Scientist: The target is a lysophospholipase L1-like esterase from Bacillaceae, and the site in question is a patch of helices and neighboring loops.

The target sequence is: MKTWGIVLICCLLVGCSATPTTNVTDVSQRPIGLPNRLIIPDDFVPKDVRIVALGDSLTEGVGATNGGYVADVKEKLLQHKAVRSVTVTNFGKRGLRISQLDGVIKKHEQPMKEADMIFITIGGNDVMEIVRSHLFDLTYSLFAQKQKTFAQKLDDLIRTLRSLNKDATIVLIGLYNPFANSLQTIPEIDDVIAMWNKGSRDVLSRYERTIFVDVKDIFDDHDDLLYDDQFHPNEQGYALIAARVYEQLARGIKK

The starting nanobody is: EVQLVESGGGLVQAGGSLRLSCAASGFTVSSDTMYWYRQAPGKQRVVVASIDADGSTKYSNSVKGRFTISRDNAKNTVYLQMNSLKPEDTAVYYCARLREGTEYFILHWGQGTQVTVSS

Colleague: The structures and all effects on binding come from computation, not from experiments. Residues are numbered sequentially along each chain, without an antibody numbering scheme. Each trial mutates the best design so far, the baseline.

Scientist: What does Y59I+F105V do, in the nanobody's CDR2 and CDR3 loops?

Colleague: The starting design cannot be placed reliably on the target, so neither residue has known contacts. The pair is computed to be neutral, and placement stays uncertain. The baseline is unchanged.

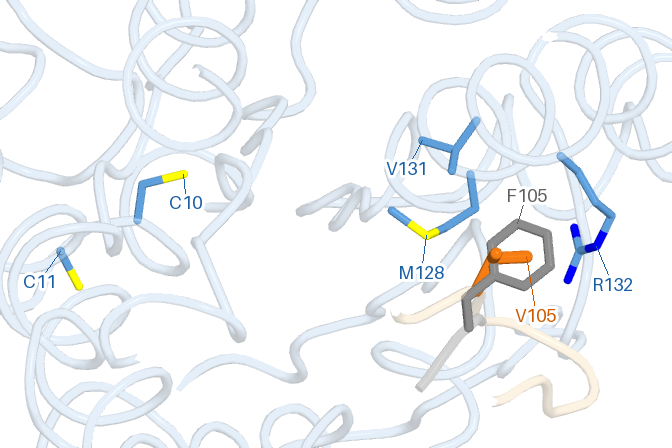
F105V near target M128, V131 and R132, with the old side chain gray, the new one orange and target residues blue. Here and below, any dashes link polar atoms that lie close in one sampled model; the text goes by what most predictions agree on, which may be fewer bonds.

Scientist: And E103D, in CDR3?

Colleague: E103 likewise has no assignable contacts. The mutation is predicted to boost binding and becomes the baseline. D103 hydrogen-bonds to target S57 and H232 and lies against R94, forming a salt bridge. The shorter acid may fit this polar cluster better in the present loop.

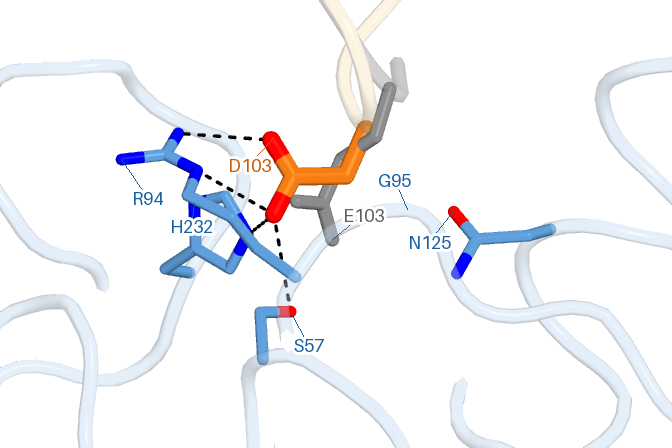
E103D beside target S57, R94 and H232.

Scientist: How about Y35K+D103S?

Colleague: Y35, in CDR1, rests on target L135, while D103 holds that cluster. The pair is predicted to be severely damaging, leaving no dependable pose. Losing either the aromatic contact or the acid could be responsible.

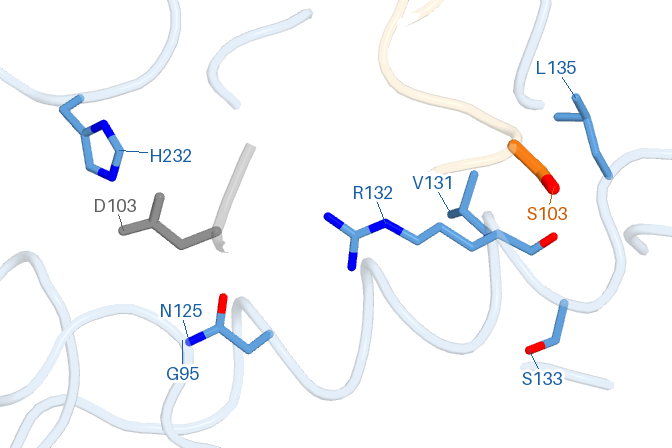
D103S, overlaid on the baseline pose, near target G95, N125 and H232.

Scientist: What happens with G101Y, in CDR3?

Colleague: The glycine's backbone hydrogen-bonds to target R132. Tyrosine is computed to be favorable and is kept. The nanobody shifts, yet Y101 has no consistent target contact, so the contacts do not explain the gain.

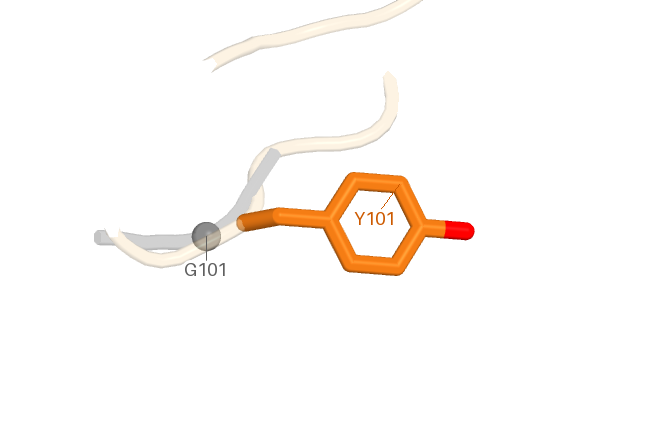
G101Y, with no target residue close enough to draw.

Scientist: And I106K, further along that loop?

Colleague: I106 only grazes target D229. Lysine is predicted to be tolerated, with no real gain, so the baseline keeps isoleucine. K106 hydrogen-bonds to the D229 backbone, and binder Y37 meets target T185. The cost of stripping water from lysine may offset these additions.

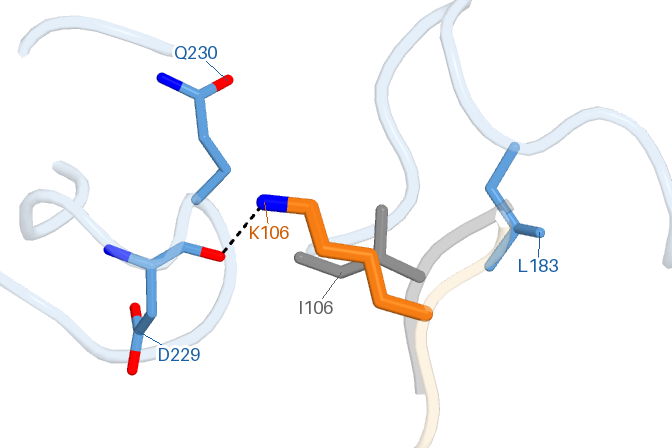
I106K near target L183, D229 and Q230.

Scientist: What about Y104D, also in CDR3?

Colleague: Y104 lies against target D229, F231 and H232. Aspartate is predicted to diminish binding. It finds no steady partner, and although the shifted pose makes contacts elsewhere, binder D103 loses its bonds to target S57, R94 and H232. The ring probably helps position the neighboring acid.

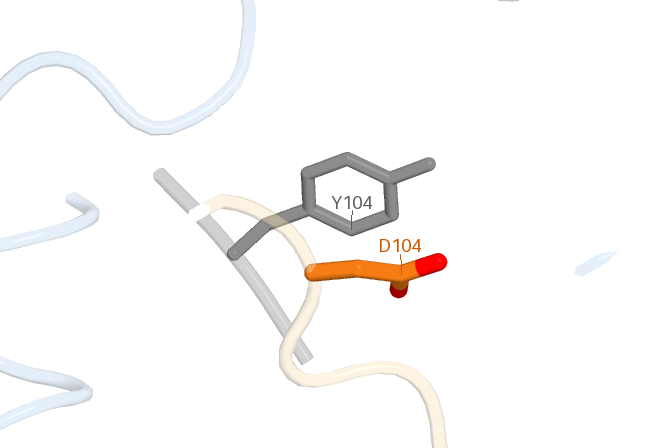
Y104D, with the old binder overlaid on the new pose and no target residue within drawing range.

Scientist: What does D103K do?

Colleague: In the baseline, D103 bonds to target S57, R94 and H232. Reversing its charge is computed to be strongly unfavorable, and no reliable placement remains. Lysine presumably faces repulsion from R94 and cannot accept hydrogen bonds as the acid does.

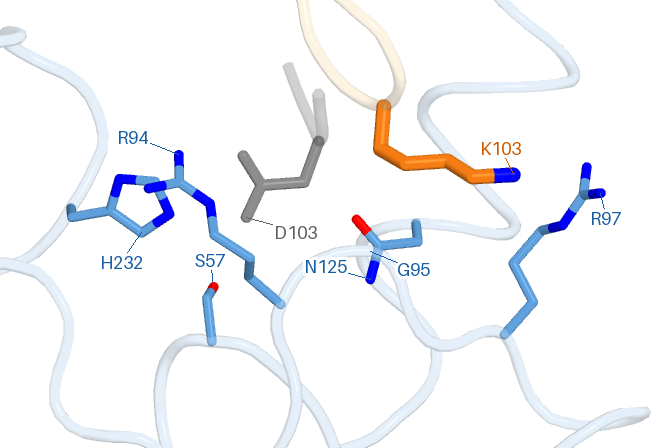
D103K, overlaid on the baseline pose, near target S57, R94 and H232.

Scientist: And the CDR3 pair L98R+T102V?

Colleague: L98 lightly brushes target L135, as T102 does target R94. Together the mutations are predicted to be advantageous, and both enter the baseline. V102 settles against R94, binder V47 reaches L135, and the backbones of binder Y101 and Y104 hydrogen-bond to target R132. R98 sits near R132 despite their like charges. Better seating of the loop may outweigh that repulsion, but neither mutation can be credited alone.

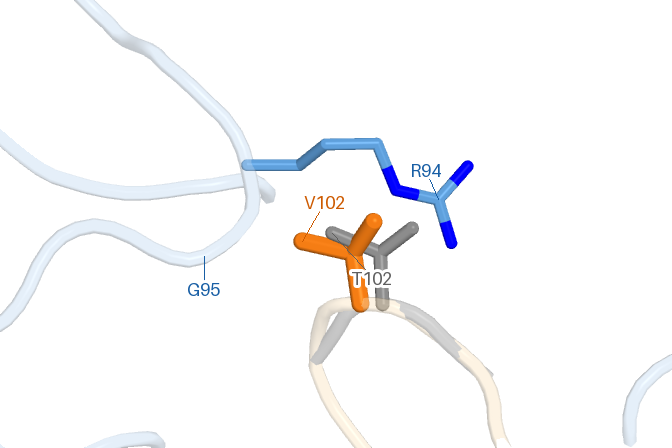
T102V beside target R94 and G95.

Scientist: How does Y35A+D103S fare?

Colleague: Y35 still touches target L135, and D103 the polar cluster. This pair is predicted to diminish binding sharply. The pose becomes uncertain, plausibly because both the ring and the charge are gone, though their shares cannot be separated.

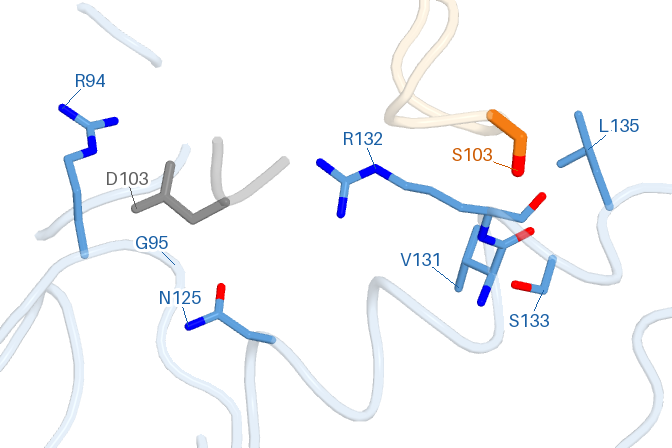
D103S, overlaid on the baseline pose, near target R94, G95 and N125.

Scientist: What about D103N alone?

Colleague: It replaces the acid that bonds to target S57, R94 and H232 with a similarly sized neutral amide. That is computed to be highly unfavorable. In a shifted pose N103 touches only target G95, while binder Y101 and V102 lose their holds on target R132 and R94. This suggests that the charge itself matters.

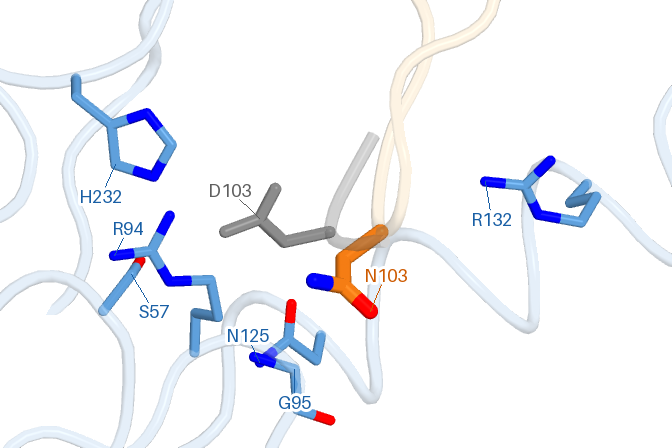
D103N among target S57, R94, G95 and H232.

Scientist: And D103E?

Colleague: Starting from the same contacts with target S57, R94 and H232, restoring glutamate is predicted to boost binding, and it is carried forward. E103 keeps the S57 hydrogen bond and R94 salt bridge. It no longer hydrogen-bonds to H232, but fits against all three and target F231. The backbone of binder V102 also gains a hydrogen bond to target R132. Aspartate is favored in the starting loop, so the preferred length seems to depend on the surrounding mutations.

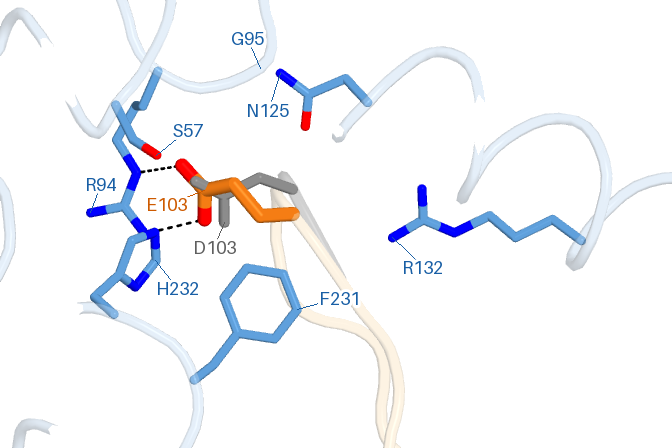
D103E among target S57, R94, F231 and H232.

Scientist: What does V102M do?

Colleague: V102 has its side chain against target R94 and its backbone bonded to R132. Methionine is computed to be unfavorable. It retains both contacts and adds target G95, but the pose moves. The contacts offer no clear explanation; perhaps compact, branched valine supports the loop better.

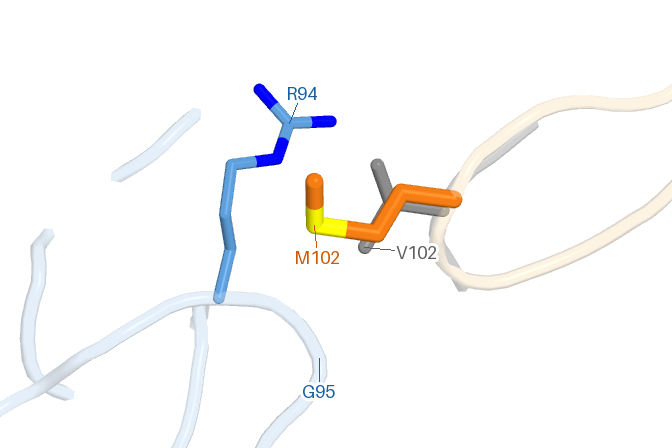
V102M beside target R94 and G95.

Scientist: How about F105N?

Colleague: F105 nestles against target M128, V131 and R132, on a helical stretch. The mutation is predicted to be very damaging. N105 only skims M128 and V131, the pose shifts, and binder E100 loses a salt bridge to R132. A small polar amide probably cannot cover this largely hydrophobic surface.

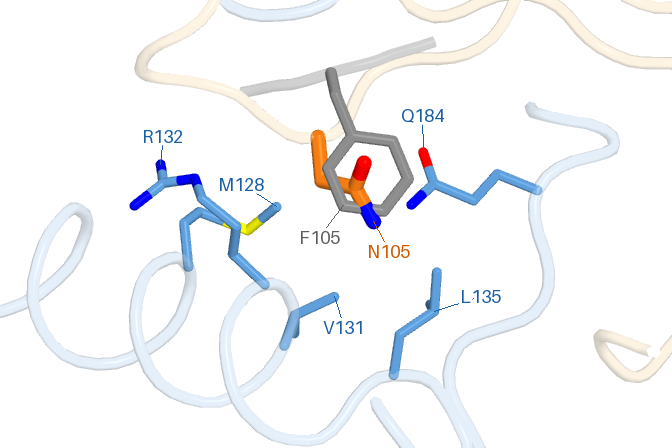
F105N near target M128, V131 and R132.

Scientist: And S50V, in CDR2?

Colleague: S50 sits against target F136. Valine is predicted to diminish binding greatly. It still touches F136, as binder S60 now does, but the nanobody moves and V102 loses its backbone bond to target R132. There may be too little room for a branched side chain.

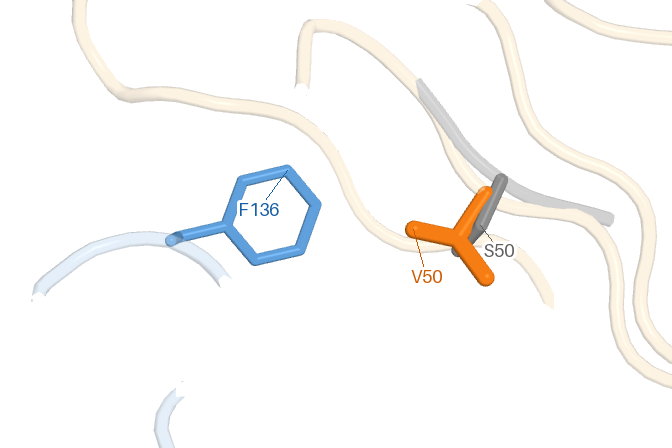
S50V beside target F136.

Scientist: What happens with Y104P?

Colleague: Y104 now contacts target F231 and hydrogen-bonds through its backbone to R132. Proline is computed to be strongly unfavorable, with no trustworthy pose. It removes the aromatic ring and constrains the backbone, which likely distorts the loop.

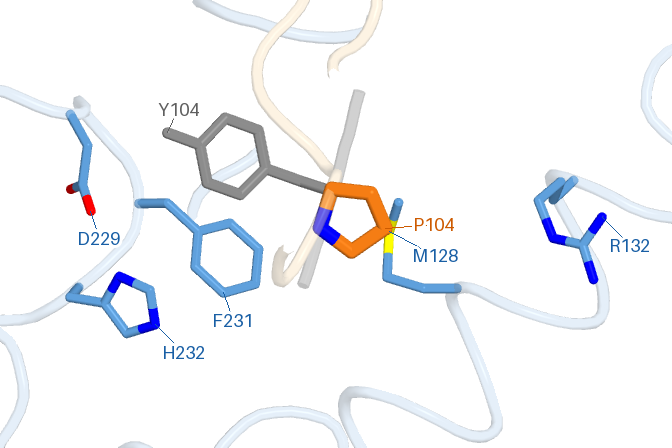
Y104P near target R132, F231 and H232.

Scientist: And R98W+V102Q?

Colleague: R98 lies near the positive charge of target R132, while V102 contacts both R94 and R132. The combination is predicted to be severely damaging. W98 leans on R132, but Q102 scarcely reaches R94, and in the altered pose binder E100 and Y101 lose their bonds to R132. Either mutation could be unseating the loop.

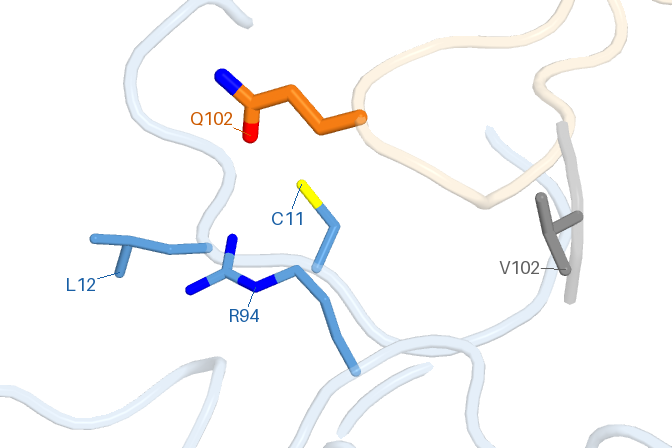
V102Q, with the old binder overlaid on the new pose, near target C11, L12 and R94.

Scientist: What about R98E?

Colleague: It reverses the positive charge that sits beside target R132, and is predicted to diminish binding substantially. E98 does form a salt bridge with R132, but binder E100 loses its own. As the pose shifts, binder E103 leaves target F231 and binder F105 leaves target M128. The new acid may compete for R132 and pull the loop out of place.

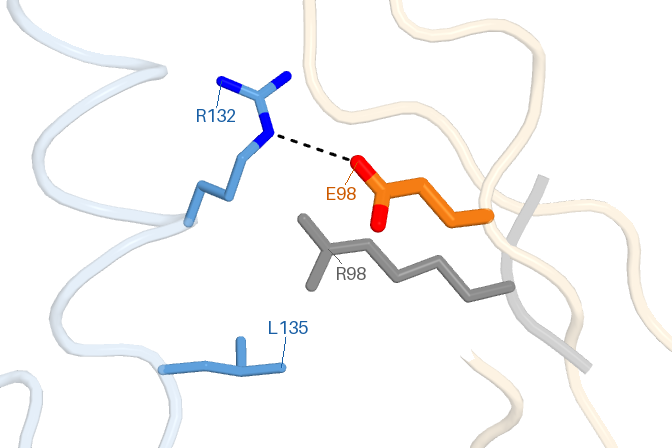
R98E near target R132 and L135.

Scientist: Which design comes out best overall?

Colleague: The one carrying L98R+G101Y+T102V, with position 103 back at its original glutamate. It is predicted to bind far better than the start, though its modelled interface is only moderately certain.

Its sequence is: EVQLVESGGGLVQAGGSLRLSCAASGFTVSSDTMYWYRQAPGKQRVVVASIDADGSTKYSNSVKGRFTISRDNAKNTVYLQMNSLKPEDTAVYYCARRREYVEYFILHWGQGTQVTVSS

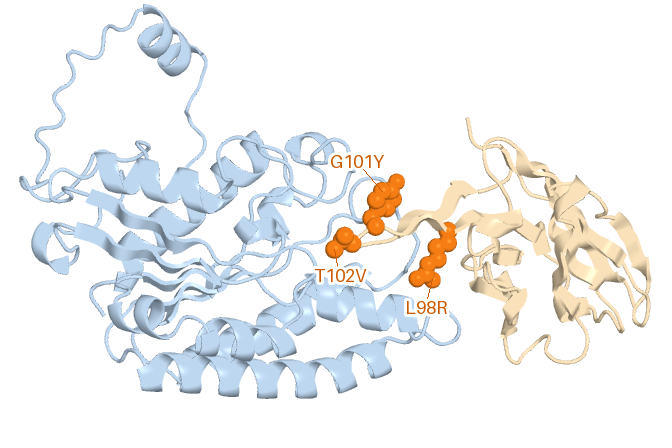
The final complex, with the target pale blue, the binder pale orange and side chains that differ from the start as orange spheres.

Scientist: So what does this target want from a binder?

Colleague: The predictions favor an interface led by CDR3. Position 103 needs an acid facing target S57, R94 and H232, with its length suited to the loop. Aromatic rings at 104 and 105 cover target F231 and the M128 and V131 patch, respectively, and a compact valine at 102 rests against R94. Target R132 is held by a salt bridge from E100 and by the backbones of 101, 102 and 104. Outside CDR3, binder Y35, V47, K58 and a small S50 cover target L135 and F136.

The predictions argue against neutralizing or reversing the charge at 103, replacing either ring with a small polar residue, putting proline at 104, or adding bulk at 50 or 102. They also disfavor an acid at 98, where a tempting new salt bridge comes at the expense of existing contacts.